# Fitting a nanobody to RuvC

This site on RuvC, the bacterial enzyme that cleaves Holliday junctions, mixes exposed hydrophobic side chains with lysines and backbone polar groups across helices, loops and a strand edge. A binder has to cover the greasy surface while compensating the polar groups it strips of water.

Target: MAGKVKKILGIDPGFHRMGYGVIESIGSKIKMIDYGSTETSKTKSIGERILEISCVLREIIKKHQPDSLILEELFFFKNLKTAINVAQARGAIILVAEECCLPVVELTPLQVKQSVTGFGRAEKGQIQKMVKTLLNLKEIPKPDDAADALAIAIAGSSWVKYE

Starting nanobody: QVQLQESGGGLVQPGSSLRLSCAASGFTFSNSWMHWVRQAPGKGPEWVSSINPEGSDKNYATSVKGRFSISRDNPSKTLYLQMNSLRPEDSAVYYCAAIEIIRDGDWSYVNTYRGQGTQVTVSS

Modelled complex:
Amino acid sequence: MAGKVKKILGIDPGFHRMGYGVIESIGSKIKMIDYGSTETSKTKSIGERILEISCVLREIIKKHQPDSLILEELFFFKNLKTAINVAQARGAIILVAEECCLPVVELTPLQVKQSVTGFGRAEKGQIQKMVKTLLNLKEIPKPDDAADALAIAIAGSSWVKYE
Amino acid sequence: QVQLQESGGGLVQPGSSLRLSCAASGFTFSNSWMHWVRQAPGKGPEWVSSINPEGSDKNYATSVKGRFSISRDNPSKTLYLQMNSLRPEDSAVYYCAAIEIIRDGDWSYVNTYRGQGTQVTVSS
Repeated sequence: MAGKVKKILGIDPGFHRMGYGVIESIGSKIKMIDYGSTETSKTKSIGERILEISCVLREIIKKHQPDSLILEELFFFKNLKTAINVAQARGAIILVAEECCLPVVELTPLQVKQSVTGFGRAEKGQIQKMVKTLLNLKEIPKPDDAADALAIAIAGSSWVKYE
Repeated sequence: QVQLQESGGGLVQPGSSLRLSCAASGFTFSNSWMHWVRQAPGKGPEWVSSINPEGSDKNYATSVKGRFSISRDNPSKTLYLQMNSLRPEDSAVYYCAAIEIIRDGDWSYVNTYRGQGTQVTVSS
């Protein structure tokens, strides 16, 4: 009964670069399946860049057939332009997931950090080191967006819980 | 049979130092990431510091960086937190926490543990 493998897709949404990570989980066990990133062209229109993100995401979903998509909740930024760009990418990602009938789970940045590093805030480098350790990888995933997306996927598997 | 037992808390004046200890048993301490977490009355848990299994990678919350130092002794299965220049806002129950990493072929899983805490009170 509890031996069903679930495939979790984590997305680090960025307008310039979107990271993705795919893991499998069985109960409390996890395994890395794939990760990567895609960049949009800075010379293209916003609509064209949104389409690029959407097309890549559809390919990832088709290839891996995940059971859920995990996104980090939008987080306050000092740079408003950055926040707007991330929100636009998130919107496109959520739309594609809905079109594919793929459940979307949103987690706070605090929840992601707690799931990967324990409690509280951690440095970016610490999150990446824990991703490598938890997934038994030979090296820290590159680029940073891919490592962050794997962290989001791990958090979405409900792996770590302090009570 | 897993136990994390914190000690070394107490009532001190601002500017004082304290050293917290956490004695671990019942799990593989040397394969675990160890953490200190604190919780003040009426607030949620706040991460303080972390240390990798080998003891070479130490991380601190901004609020304690430069004042606190985490360390571990794997032979004795003991985690430490040296707290210097204590402030009233450091008053909290301090918990020891562990993430024990288990390998099973290509799969990994974790067990998580938390102690009962030790009270630190910094009062002017």

Numbering is sequential along each chain, without an antibody scheme. All structures, gains, losses and ties here were computed rather than measured. Mutations were always in the nanobody, and each variant was built on and compared with the best design so far, the reference.

## 1. His35Phe/Arg103His

His35Phe/Arg103His ranked level with the start, which remained the reference. In CDR1, His35 had only grazed target Thr117, whereas phenylalanine lay against target Phe119. In CDR3, His103 still touched target Asn136 but lost arginine's hydrogen bond to the target Thr133 backbone. The effects may have cancelled.

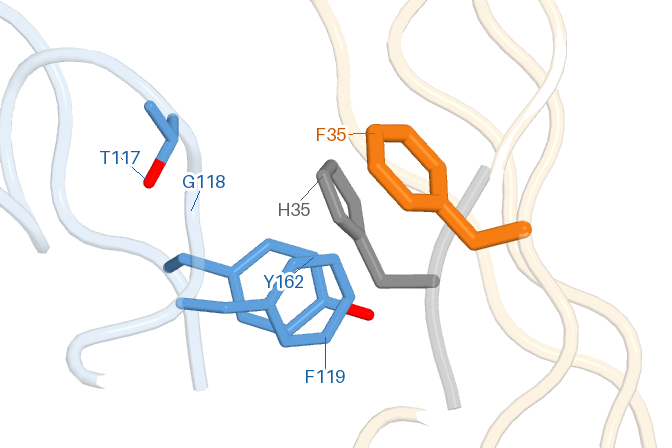
His35Phe near target Thr117 and Phe119, with the old side chain gray, the new one orange and target residues blue. The close-ups each come from a single predicted structure, whose polar contacts are dashed; the description keeps to bonds found in a majority of the models.

## 2. Ser108Thr/Thr112Gln

The CDR3 pair Ser108Thr/Thr112Gln ranked higher and became the reference. Thr108 preserved serine's hydrogen bonds to the backbones of target Ile30 and Leu134 and added packing against that leucine, plausibly through its extra methyl group. Position 112, previously without steady contact, now brushed target Gln114, Ser115 and Gly118. Either mutation could have contributed.

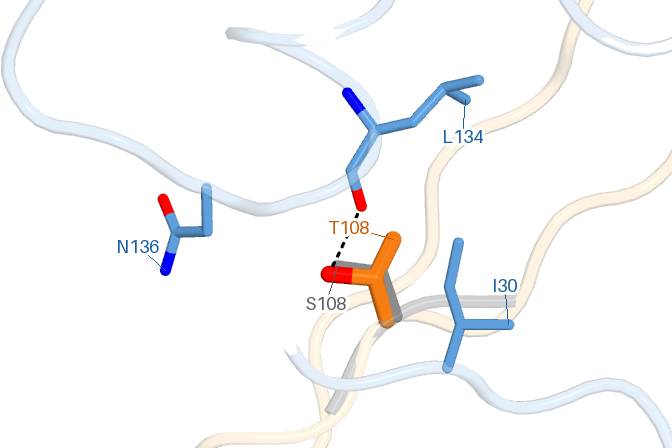
Ser108Thr beside target Ile30, Leu134 and Asn136.

## 3. Trp107Asp/Gln112Lys

Trp107Asp/Gln112Lys scored far below the reference. In CDR3, Trp107 had spread over target Glu24, Ser25, Ile26, Lys29, Ile30 and Lys31, while Gln112 made only glancing contact. The variant could not be placed reliably on RuvC, probably because a small carboxylate cannot replace a broad indole ring.

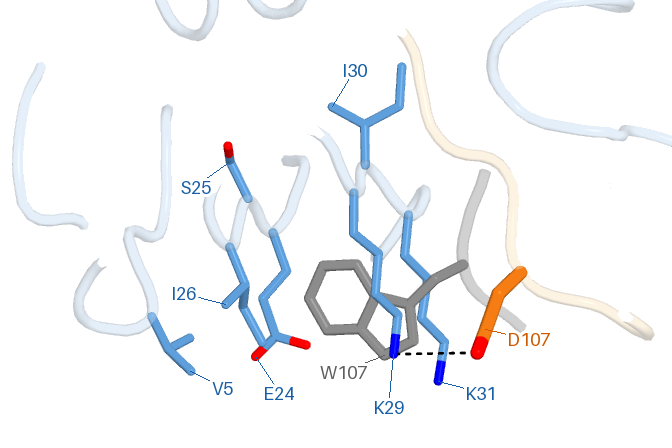
Trp107Asp with target Glu24, Ile26, Lys29 and Lys31.

## 4. Trp107Asp/Tyr109Phe

Trp107Asp/Tyr109Phe underperformed severely in silico. Binder Tyr109 had rested on target Ser28 and Lys29, beside the tryptophan's patch. No trustworthy complex emerged, but since phenylalanine removes only a hydroxyl, the aspartate was the likelier cause.

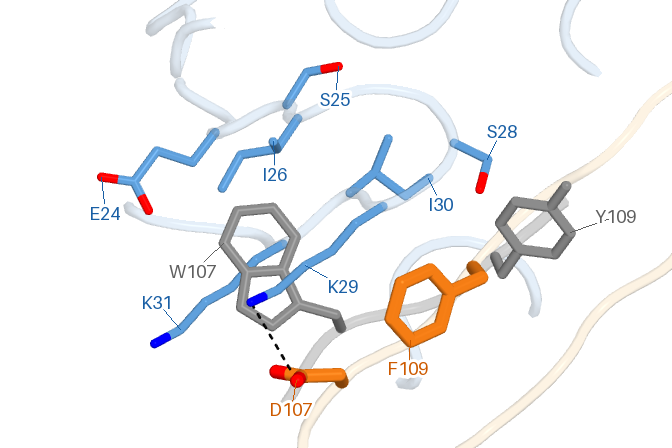
Trp107Asp/Tyr109Phe with target Ile26, Ser28 and Lys29.

## 5. Trp33Pro/Asp57Gly

Trp33Pro/Asp57Gly ranked far lower. Trp33 in CDR1 had covered target Met130 and hydrogen-bonded to target Thr133, and Asp57 in CDR2 had formed a salt bridge with target Lys129. Proline and glycine offer neither polar interaction and might also disturb the loops, although the variant's placement was too uncertain to tell.

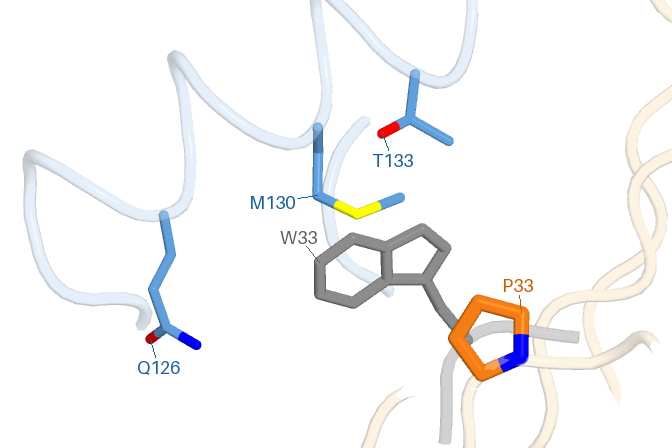
Trp33Pro with target Gln126, Met130 and Thr133.

## 6. Trp107Tyr/Thr108Lys

Trp107Tyr/Thr108Lys was computed to be unfavorable. Tyrosine kept much of the indole's footprint and hydrogen-bonded to target Glu24, but lost target Ser25. Lys108 held the backbone pairing with target Ile30 while leaving target Leu134 for Thr133 and Asn136. Binder Arg103 lost those same partners, suggesting that the lysine displaced it.

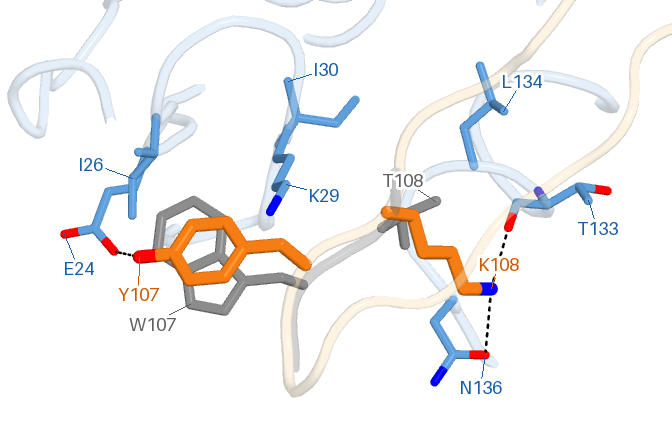
Trp107Tyr/Thr108Lys among target Glu24, Ile30, Thr133, Leu134 and Asn136.

## 7. Asn59Arg/Ala97Gly

Asn59Arg/Ala97Gly was computed to be neutral and was not kept. In CDR2, position 59 exchanged a hydrogen bond to target Lys129 for packing against target Gln126. At the base of CDR3, glycine gave up alanine's contact with target Phe119. New contacts elsewhere, including binder Val110 against target Ile30, may have compensated.

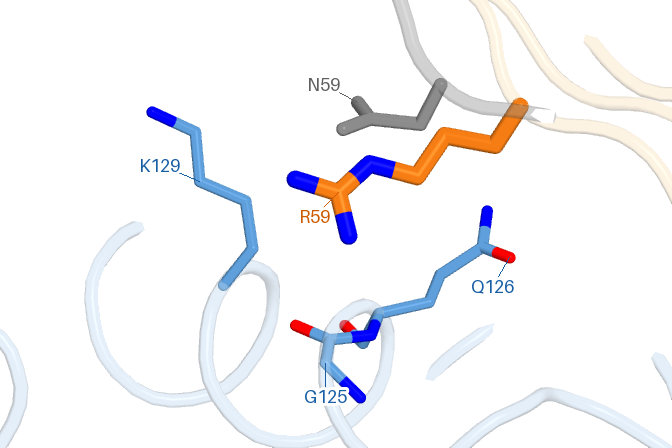
Asn59Arg near target Gln126 and Lys129.

## 8. Trp107Asp/Thr108Ser

With Trp107Asp/Thr108Ser, the design scored far below the reference. Both the indole on the target strands and the methyl near target Leu134 were gone, and no dependable binding geometry was predicted. The starting design had formed an interface with Ser108, so suspicion again fell mainly on Asp107.

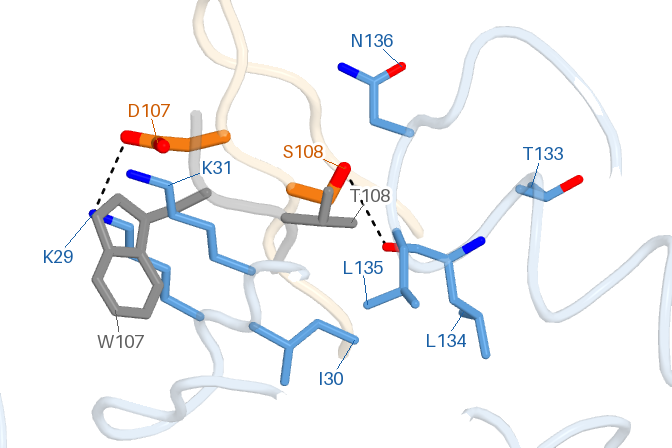
Trp107Asp/Thr108Ser with target Lys29, Ile30, Lys31 and Leu134.

## 9. Ile99Glu/Tyr109Gly

Ile99Glu/Tyr109Gly, both in CDR3, outperformed the reference by a wide margin in silico and was carried forward. Glutamate retained isoleucine's contact with target Thr117 and added a hydrogen bond to the target Gly118 backbone, which a hydrocarbon side chain cannot make. Gly109 only skimmed target Ser28, Lys29 and Trp159, but its flexibility may have let the loop settle. Their contributions were not separated.

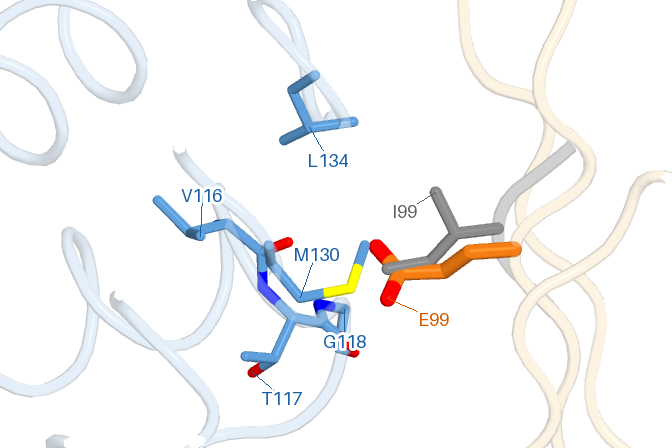
Ile99Glu beside target Thr117, Gly118 and Met130.

## 10. Ser50Met/Asp104Phe

Ser50Met/Asp104Phe ranked far lower. In CDR2, methionine touched target Gln126 as serine had. In CDR3, Phe104 lay against target Lys29 without aspartate's salt bridge. Losing that charge pair may have been costly, and methionine's bulk could explain why binder Trp33 and Trp47 lost contact with target Lys129 and Ala122, respectively.

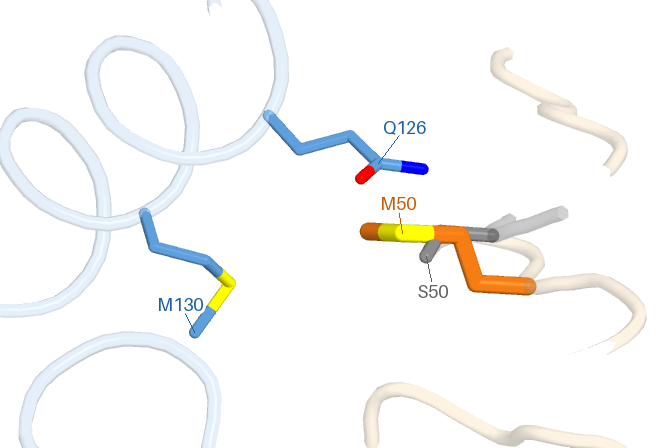
Ser50Met near target Gln126 and Met130.

## 11. Trp107Tyr/Thr108Val

Trp107Tyr/Thr108Val was computed to be strongly unfavorable. Tyrosine again bonded to target Glu24 but missed target Val5 and Ser25. Valine, shaped like threonine but lacking its hydroxyl, kept the packing against target Leu134 and lost the hydrogen bond to it. Binder Arg103 also let go of its partners. Approximate matches in shape were apparently insufficient.

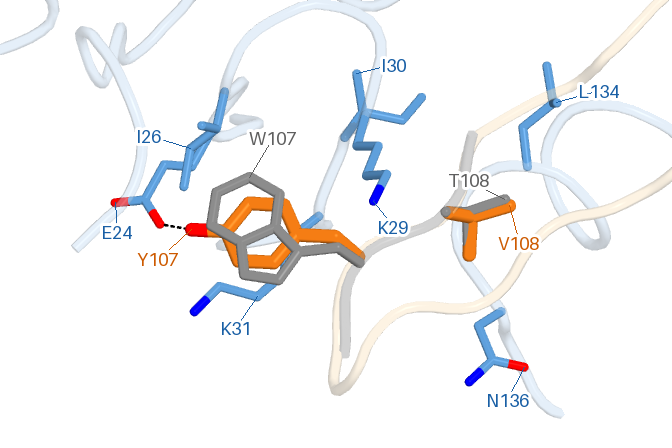
Trp107Tyr/Thr108Val among target Glu24, Ile26, Ile30 and Leu134.

## 12. Arg103Ser/Gly109Glu

The Arg103Ser/Gly109Glu variant underperformed heavily in silico. The short serine lost the hydrogen bond to the target Thr133 backbone and scarcely reached target Asn136. Glu109 gained a hydrogen bond to target Ser28, which seemingly could not repay the loss of arginine's reach, glycine's freedom or both.

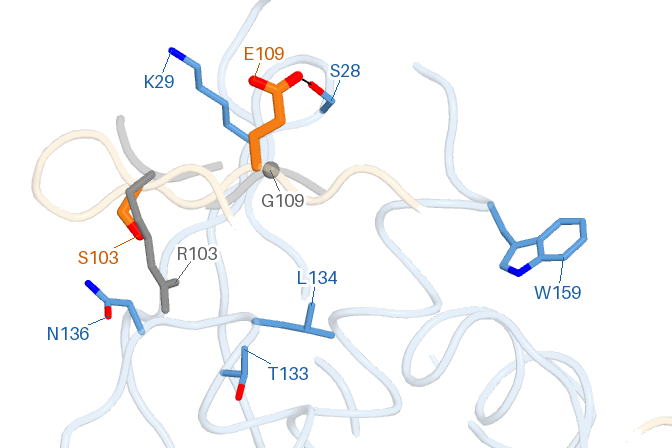
Arg103Ser/Gly109Glu with target Ser28, Thr133 and Asn136.

## 13. Asn59Glu/Val110Trp

Asn59Glu/Val110Trp scored above the reference and replaced it. Position 59 moved from touching target Gln126 to a salt bridge with target Lys129. In CDR3, valine had contacted target Leu134 and Trp159, whereas tryptophan spanned target Ile30, Leu134 and Ile154 and hydrogen-bonded to the target Ser115 backbone. Binder Gln112 also gained hydrogen bonds to the backbones of target Gln114 and Ser115. Charge pairing and fuller hydrophobic burial could both have helped.

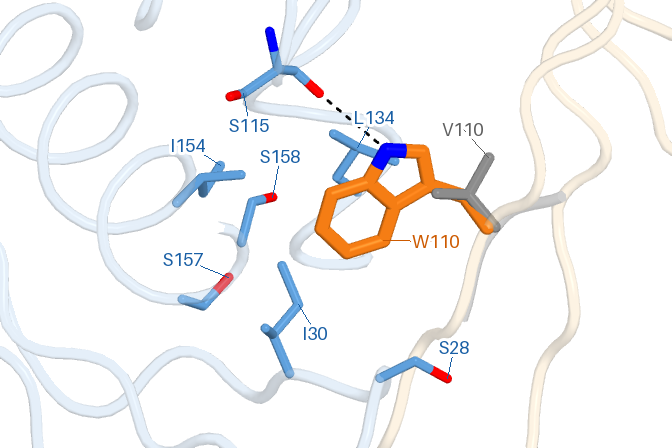
Val110Trp among target Ile30, Ser115, Leu134 and Ile154.

## 14. Trp107Gln/Trp110Ile

Trp107Gln/Trp110Ile ranked far lower. Gln107 reached only target Lys29 and Lys31, and Ile110 only target Leu134, without the indole's hydrogen bond. The shrunken footprint probably outweighed a new salt bridge between binder Asp106 and target Lys31.

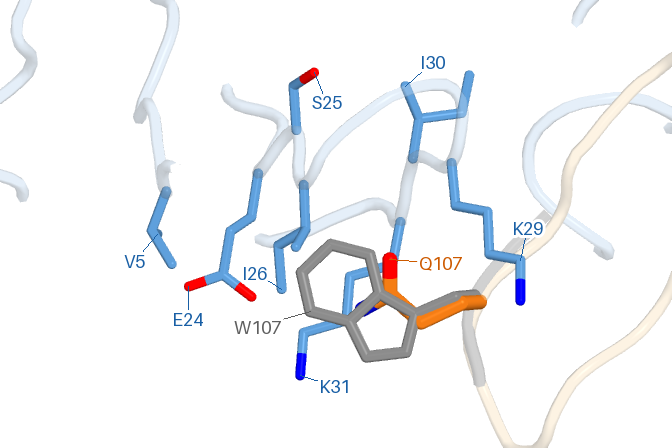
Trp107Gln with target Ile26, Lys29, Ile30 and Lys31.

## 15. Glu99Asn/Thr108Val

Glu99Asn/Thr108Val scored below the reference. Glu99 had been lying against target Thr117 and Met130; asparagine kept the methionine contact and hydrogen-bonded to the threonine's backbone. Val108 again lacked the hydrogen bond to target Leu134, a plausible cost, though the lost charge at position 99 may also have mattered.

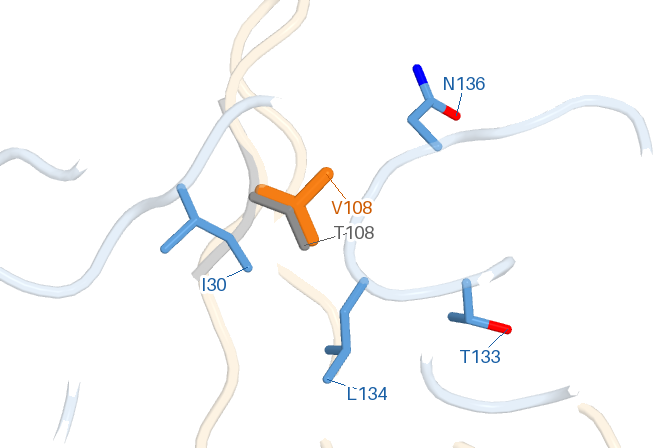
Thr108Val beside target Ile30 and Leu134.

## What the predictions favor

Variant 13 was the best design and ranked far above the start, carrying Asn59Glu/Ile99Glu/Ser108Thr/Tyr109Gly/Val110Trp/Thr112Gln.

Final nanobody: QVQLQESGGGLVQPGSSLRLSCAASGFTFSNSWMHWVRQAPGKGPEWVSSINPEGSDKEYATSVKGRFSISRDNPSKTLYLQMNSLRPEDSAVYYCAAEEIIRDGDWTGWNQYRGQGTQVTVSS

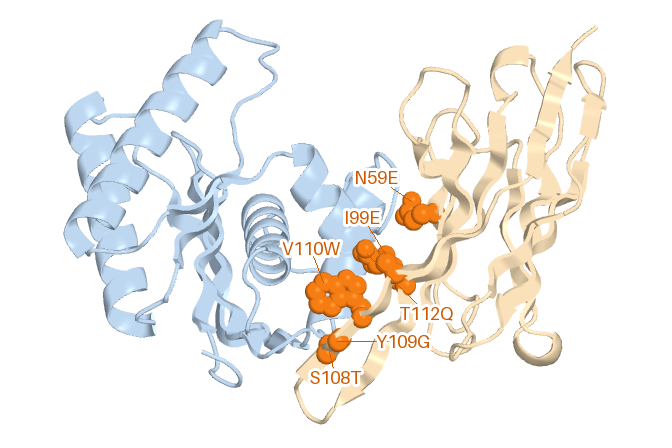
The final complex, with RuvC pale blue, the nanobody pale orange and side chains that differ from the start as orange spheres.

Because mutations came in pairs, preferences at single positions are inferences. The predictions favor a CDR3 with Trp107 across the target strands, Trp110 on the hydrophobic patch around target Leu134, and Thr108 between them supplying both methyl and hydroxyl. Binder Glu99, a flexible Gly109, and long hydrogen-bond donors at 103 and 112 accompany that core.

Around it, they favor acidic binder residues facing lysines: Asp57 and Glu59 for target Lys129, and Asp104 for target Lys29. Binder Trp33 provides aromatic cover for target Met130. The changes to avoid are smaller replacements for these tryptophans, especially aspartate at 107, loss of the hydroxyl at 108, and removal of the carboxylates paired with the target's lysines.